The binder covers a stretch of strands and loops, along with part of a nearby helix, on a putative phiE125 gp8 family phage protein from Jannaschia. It is a minibinder of 72 residues that lays two helices against this surface. All structures and shifts in binding described here come from computation, and none has been measured.

Target sequence: MVLRVLETEALADAALPVAQLATHMRLAEGYALVPGQEDRLRLRLRAAIATIERRLGLILIAREVVLTGPGGAARIAVPVGPNAVLVSVEQELGGVTSAITGGVLRLEDTLGPVLELPKAPPETAQLRVILQAGFANWDAVPAELAQAVLAWGEALDLGEDAPKAAERLIAPWRAARIGARV

Starting binder sequence: DDDDDDDEELQEEYRALLAVFRSAKRQLRRNAEKEADSEEAAEQNAEQQEASLAKQQELLKQMQDVQRKLQQ

Backbone model:
């Protein structure tokens, strides 16, 4: 039994590494005073981050994720990482929504994160699971992934294709992601 | 068998951190709904949002650390 992602919280402007991209692109001090420039850099970062997250099946900068799925199992695969932490579990049964307490996320050797509940919810229940997933902030993002985001953001700003260096930086993470699916 | 008491303490710590995290997240959402009547007020709102985000990120790091200990 598998949960599916229903919603992912929008990445806040404050969480975007705008200054880091500006430094990467060698923009002058005071770049933020140029009308529209910060907004342009944010747009590039959102696109680069979204692209890399889709290619990896991971969330790079931590934010809330809402998952849904049926009841019936006490151990439920979670398709979201890395570093997922459980915020809440609710069930809807017969039109009534109630909290499920005592749930814990476990990392399994062969399946990735698993949500363990104290007892299996009824098969007819609809579950709603809220997590935080991703590296806690930009400084916590692994260096190779952070570099890939910045390189991709620069390429987007220049109207260029995805840089080969960025693709090489993320490739080992894509392979690890595939292995974790087993 | 001897680690059961330690796990219970870690679970209590996790629940306490989660409660503070939820409160911080509710405050961040309330702050984001504030309307600004001036550029000065808009700058103050942005600074407040940045500080609130940093607090959430720190709480999240602490939760991740506790959860790692629980999974040993």
């Amino acid at each position: 039994m598998v949960l599916r992602v229903l919603e992912t919280e929008a990445l806040a402007d404050a969480a975007l590494p705008v200054a880091q991209l500006a430094t990467h692109m060698r923009l002058a001090e005071g770049y933020a005073l140029v009308p529209g420039q910060e907004d342009r850099l944010r747009l590039r970062l959102r696109a680069a981050i979204a692209t890399i997250e889709r290619r990896l099946g991971l969330i790079l900068i931590a934010r809330e994720v809402v998952l849904t799925g049926p009841g019936g199992a006490a151990r439920i695969a979670v398709p979201v990482g890395p570093n997922a932490v459980l915020v809440s579990v609710e069930q809807e049964l017969g039109g009534v929504t109630s909290a499920i307490t005592g749930g814990v996320l476990r990392l399994e050797d062969t399946l990735g994160p698993v949500l363990e509940l104290p007892k299996a919810p009824p098969e007819t229940a609809q579950l709603r699971v809220i997590l935080q997933a991703g590296f806690a902030n930009w400084d916590a993002v692994p260096a190779e992934l952070a570099q890939a985001v910045l390189a991709w953001g620069e390429a987007l700003d220049l109207g260029e294709d995805a840089p080969k260096a960025a693709e090489r930086l993320i490739a080992p993470w894509r392979a690890a992601r595939i292995g974790a699916r087993v | 068998d001897d680690d059961d008491d330690d796990d219970e303490e870690l679970q209590e710590e996790y629940r306490a951190l989660l409660a503070v995290f939820r409160s911080a997240k509710r405050q961040l959402r309330r702050n984001a709904e504030k309307e600004a009547d001036s550029e000065e007020a808009a700058e103050q709102n942005a600074e407040q949002q940045e500080a609130s985000l940093a607090k959430q990120q720190e709480l999240l790091k602490q939760m991740q650390d506790v959860q790692r200990k629980l999974q040993q």

Each candidate is made from the reference, meaning the best design so far, and is compared with it.

## Candidate 1

In the starting binder, Lys25 forms a salt bridge with target Glu9 and lies against target Glu64, while Gln71 hydrogen-bonds to the backbone of target Leu105. Is the K25M+Q71A variant a stronger binder?

No, it is predicted to be much weaker, and it cannot be placed reliably on the target. Methionine removes a positive charge beside two acidic side chains, which is a plausible cause, although this pair cannot separate the two changes.

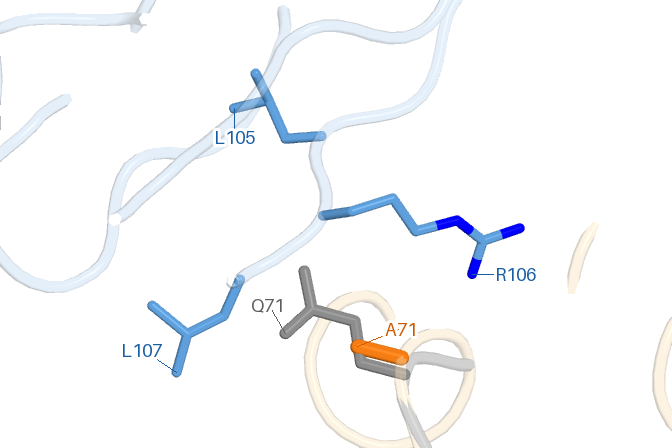
Q71A laid onto the reference pose near target Leu105, Arg106 and Leu107, with the old side chain gray, the new one orange and target residues blue. Here and below, any dashes link polar atoms that lie close in one sampled model; some don't hold up in repeat predictions, and the text doesn't count them.

## Candidate 2

Binder Leu53 rests on target Ala14 and Ala15. Binder Gln64 touches target Val85 and hydrogen-bonds to the target backbone at Asn83 and Gly134. Could you tell me whether L53V+Q64L improves affinity?

No, predicted affinity drops. Binder Val53 makes no lasting contact, Leu64 touches target Asn83 and Val85 without the hydrogen bonds, and binder Gln57 loses touch with target Asn137. Valine may be too short to reach the two alanines, though the missing hydrogen bonds could also matter.

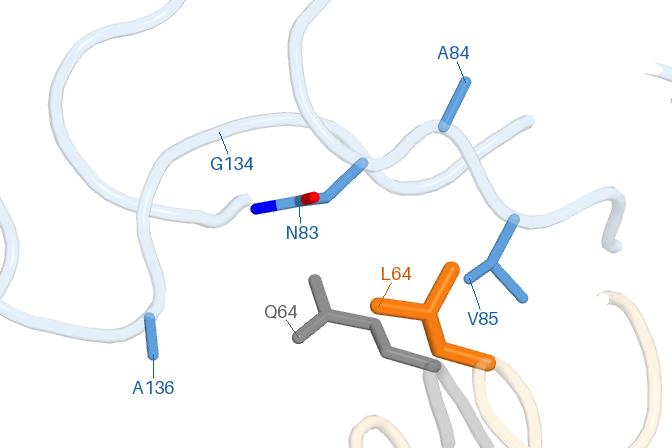
Q64L with target Asn83, Ala84, Val85, Gly134 and Ala136.

## Candidate 3

On the binder's first helix, Tyr14 hydrogen-bonds to the backbone of target Leu86, and Leu18 sits against target Val87. Should I expect Y14S+L18N to alter binding?

Yes, binding is predicted to worsen sharply, and no dependable pose emerges. Serine probably cannot span the distance that tyrosine does, and polar asparagine is a poor partner for a valine. Either loss could loosen the hold on this strand.

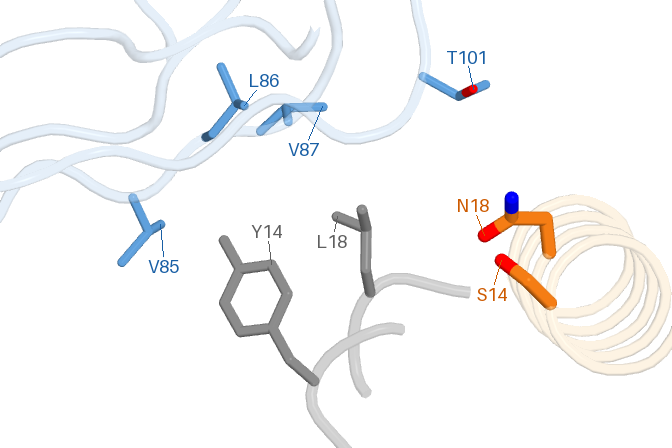
Y14S+L18N laid onto the reference pose near target Val85, Leu86, Val87 and Thr101.

## Candidate 4

Binder Phe21 leans on target Gln132, one helical turn from where binder Lys25 meets target Glu9 and Glu64. What does F21Q+K25N do to affinity?

It lowers the computed affinity greatly and leaves the binder's position uncertain. Two neutral amides replace an aromatic ring and a positive charge, so the helix likely gives up both packing surface and electrostatic attraction.

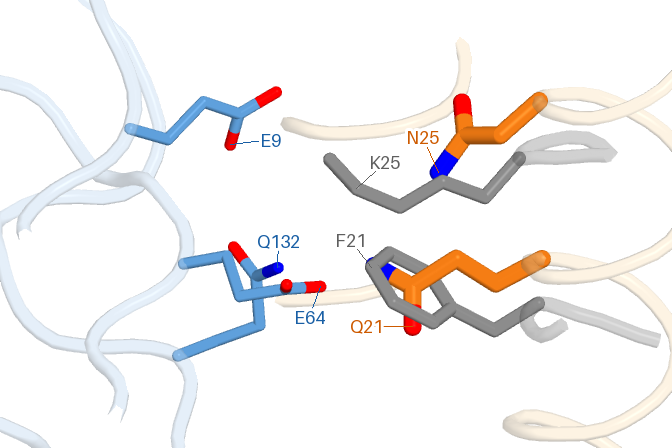
F21Q+K25N laid onto the reference pose near target Glu9, Glu64 and Gln132.

## Candidate 5

Binder Tyr14 and Gln71 both hydrogen-bond to the target's backbone, at Leu86 and Leu105 respectively. Does Y14W+Q71M reduce affinity or increase it?

Modelled affinity decreases steeply, with no trustworthy complex to inspect. Tryptophan keeps an aromatic ring but, like serine, probably cannot put a donor where the tyrosine hydroxyl sits. Methionine also gives up glutamine's amide, so the cause may lie with either change.

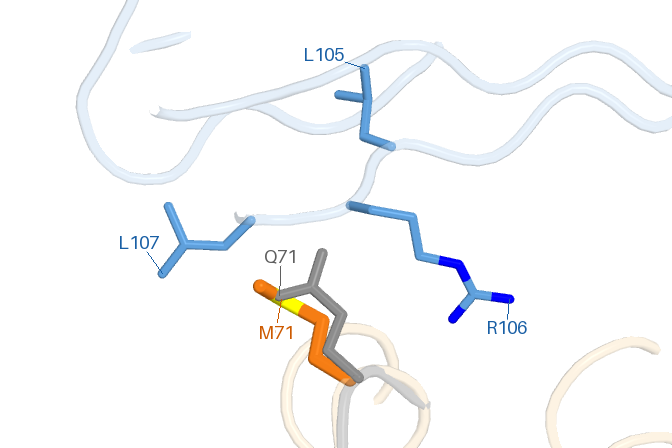
Q71M laid onto the reference pose near target Leu105, Arg106 and Leu107.

## Candidate 6

Binder Phe21 contacts target Gln132, and binder Gln71 bonds to the backbone of target Leu105. Does F21Y+Q71A make the binder bind better?

Yes, predicted binding goes up, and this candidate becomes the reference. Binder Tyr21 hydrogen-bonds to target Glu64 and lies against target Val87. Binder Ala71 touches target Arg106 and makes a backbone hydrogen bond to it, while binder Leu70 loses its own. Binder Leu60 and Met63 gain contact with target Val85 as binder Gln67 leaves it, and binder Gln57 parts from target Asn137.

The added hydroxyl plausibly helps by giving the glutamate a partner while preserving the ring, but the credit cannot be divided. Since Q71A is acceptable here, K25M looks the likelier problem in candidate 1.

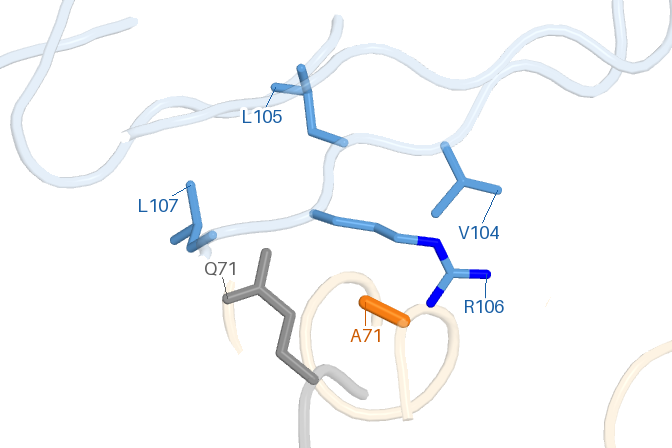
Q71A with target Val104, Leu105, Arg106 and Leu107.

## Candidate 7

Binder Lys25 still pairs with target Glu9 and touches target Glu64, whereas binder Glu50 only grazes target Ala14. Is the K25N+E50Y variant a stronger binder?

No, it is expected to be far weaker, and its placement is unresolved. Glu50 has little contact to lose, which points toward the missing lysine, although a bulky tyrosine could cause trouble of its own.

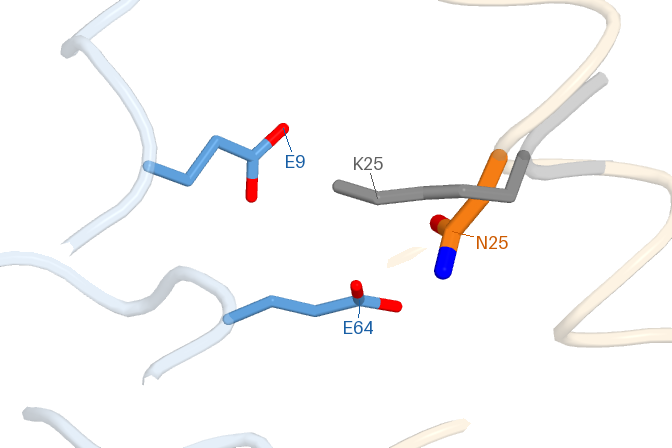
K25N laid onto the reference pose near target Glu9 and Glu64.

## Candidate 8

On the binder's second helix, Gln57 rests against target Ala136, and Asp65 has no regular partner on the target. Can you say whether Q57E+D65T improves affinity?

Yes, computed affinity improves, and both changes join the reference. Binder Glu57 stays against Ala136 and adds a hydrogen bond to target Asn137, while binder Gln49 gains one to the backbone of target Ala14. A carboxylate is a good acceptor, which may suit this loop. Thr65 still has no regular contact, but it could contribute indirectly through the helix or the binder's overall charge.

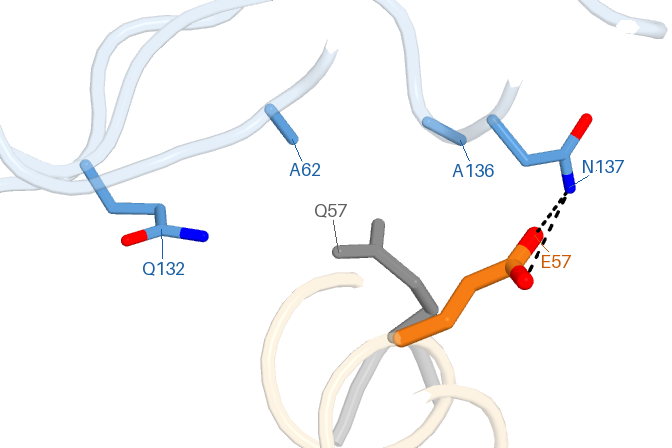
Q57E with target Ala62, Gln132, Ala136 and Asn137.

## Candidate 9

Binder Tyr21 now hydrogen-bonds to target Glu64 and Gln132 and lies against target Glu64 and Val87. Binder Met63 touches target Val85. Should I expect Y21W+M63R to affect binding?

Yes, binding is predicted to become much worse, with no convincing bound arrangement. Tryptophan is larger than tyrosine and lacks its hydroxyl, and arginine brings a charge to a nonpolar contact. Both are plausible mismatches.

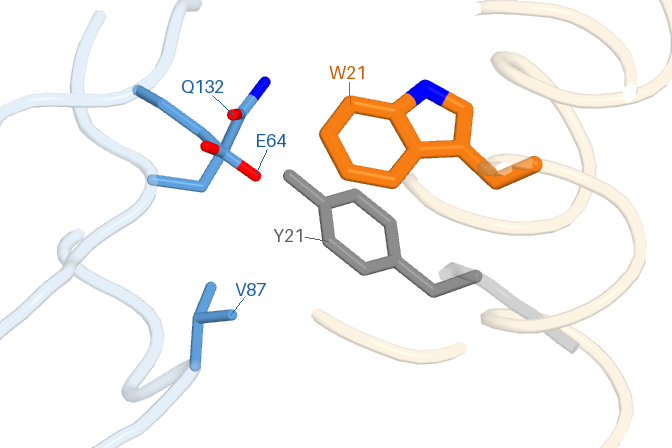
Y21W laid onto the reference pose near target Glu64, Val87 and Gln132.

## Candidate 10

Binder Gln67 hydrogen-bonds to the target backbone at Ala84 and Leu86 and touches target Leu105. Binder Ala71 meets target Arg106 through packing and a backbone hydrogen bond. What does Q67L+A71V do to affinity?

It lowers predicted affinity by a wide margin, and the new contacts cannot be read with confidence. Glutamine's amide can both donate to and accept from a backbone, whereas leucine's side chain can do neither. Branched valine may also fit the helix end less well than alanine.

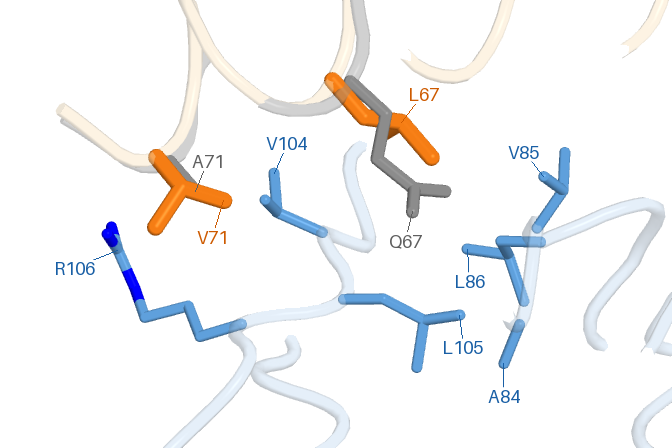
Q67L+A71V laid onto the reference pose near target Ala84, Val85, Leu86, Val104, Leu105 and Arg106.

## Candidate 11

Binder Lys25 engages target Glu9 and Glu64, and binder Gln49 touches target Ala14 and bonds to its backbone. Does K25N+Q49R reduce affinity or raise it?

Affinity falls heavily in the prediction, which offers no reliable pose. Arginine may disturb the bond to Ala14, but K25N has now fared badly with three different companions, making the lost salt bridge the simpler explanation.

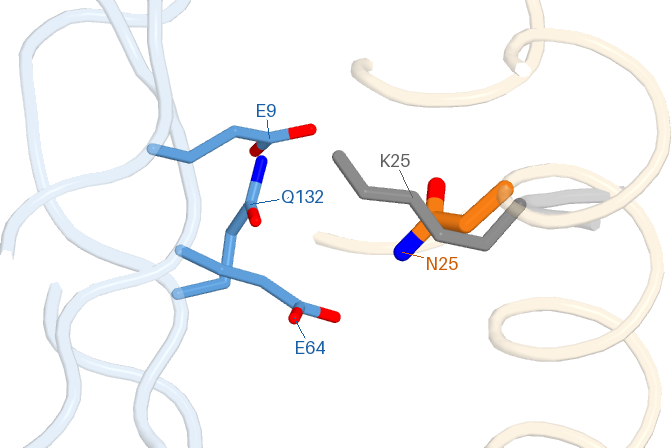
K25N laid onto the reference pose near target Glu9, Glu64 and Gln132.

## Candidate 12

Binder Val20 makes no sustained contact, while binder Arg22 hydrogen-bonds to the backbone of target Val87. Does V20A+R22L make the binder bind better?

No, it is modelled to bind far worse. Neither new residue keeps hold of the target. Binder Tyr21 loses its bond to target Glu64 and its contact with target Val87, and binder Lys25 also leaves Glu64, although binder Leu28 gains contact with target Ala12. The spread of these losses suggests that Arg22 helps position the first helix, but a role for V20A cannot be excluded.

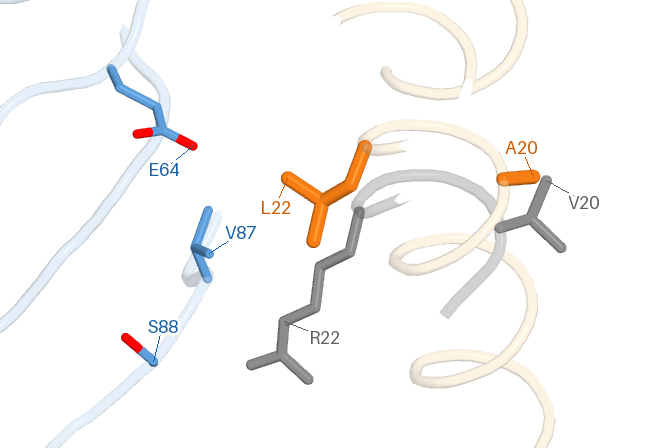
V20A+R22L with target Glu64, Val87 and Ser88.

## Candidate 13

Binder Leu60 lies against target Gln132. Binder Gln64 bonds to the backbone of target Asn83 and touches target Val85. Is the L60V+Q64L variant a stronger binder?

Yes, it is predicted to be stronger, and it becomes the reference. Binder Val60 touches target Val85 and Gln132, binder Leu64 touches target Asn83 and Val85, and binder Gln67 regains contact with Val85. More nonpolar packing around that valine may outweigh the lost hydrogen bond. Q64L also appears in candidate 2, so L53V now looks the likelier cause of that decline, though the surrounding sequences differ.

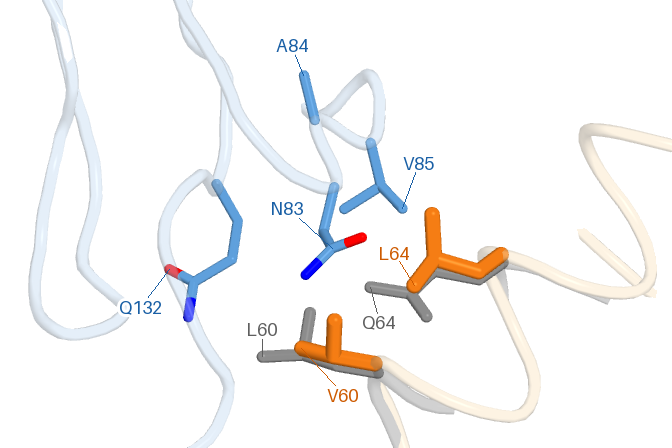
L60V+Q64L with target Asn83, Ala84, Val85 and Gln132.

## Candidate 14

Binder Lys25 lies against target Glu9 and Glu64, forming a salt bridge with the former, while binder Glu39 just brushes target Leu33. Would you tell me whether K25M+E39L improves affinity?

No, expected affinity drops sharply, and the binder has no well-defined placement. Methionine has much of lysine's reach without its charge, so length alone appears insufficient here. Any separate effect of E39L is hidden.

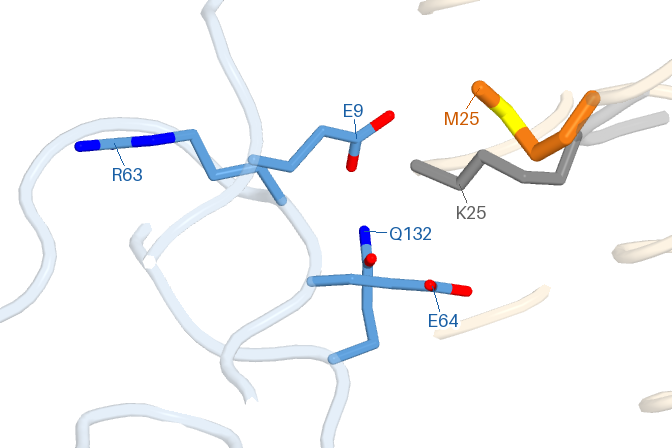
K25M laid onto the reference pose near target Glu9, Arg63, Glu64 and Gln132.

## Candidate 15

Binder Leu28 makes only glancing contact with target Ala12, and binder Glu43 has no consistent contact. Should I expect L28I+E43K to alter binding?

No, it is predicted to leave binding about the same, and the reference is kept. Neither new residue settles against the target. Binder Arg29 loses a salt bridge with target Glu9, and binder Gln49 loses its bond to target Ala14. The contacts do not explain why these losses cost so little.

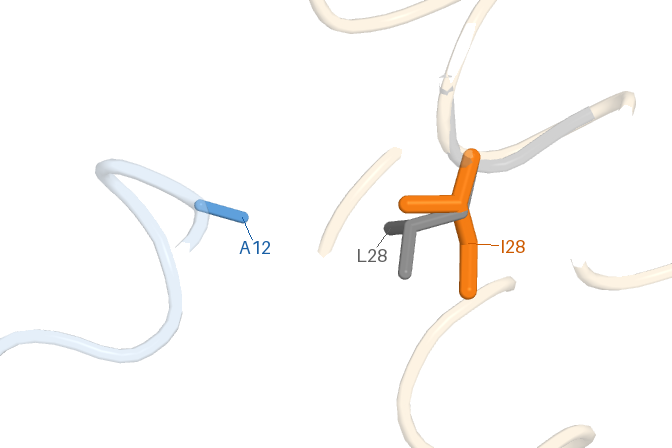
L28I with target Ala12.

## What does this target want from a binder?

The best design is candidate 13, which carries F21Y+Q57E+L60V+Q64L+D65T+Q71A. It is predicted to bind far better than the starting design, with a confidently modelled interface.

Final binder sequence: DDDDDDDEELQEEYRALLAVYRSAKRQLRRNAEKEADSEEAAEQNAEQQEASLAKQEELVKQMLTVQRKLAQ

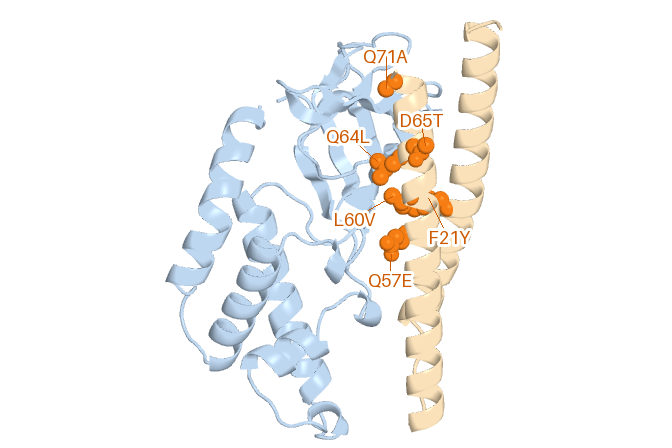
The whole final complex, with the target pale blue, the binder pale orange and side chains that differ from the start as orange spheres.

On the binder's first helix, the predictions favor long, positive side chains facing target Glu9 and Glu64. Binder Lys25 has the strongest support, since every candidate that replaces it does much worse, and binder Arg29 adds salt bridges to both glutamates. Binder Tyr21 supplies a ring and hydrogen bonds to target Glu64 and Gln132. Along the target strand at Leu86 and Val87, the favored binder residues are Tyr14 and Arg22 for reaching the backbone and Leu18 for nonpolar packing.

On the second helix, the predictions favor a nonpolar group of binder Val60, Met63 and Leu64 around target Val85, flanked by binder Gln67 bonding to the target backbone and binder Glu57 bonding to target Asn137. Binder Leu53 covers target Ala14 and Ala15, and a small binder Ala71 sits beside target Arg106.

Because the changes come in pairs, lessons about single positions remain inferences. With that limit, the predictions argue against neutralizing binder position 25, shortening 53, putting tryptophan at 14 or 21, adding charge at 63, or replacing the backbone-binding side chains at 22 and 67 with leucine.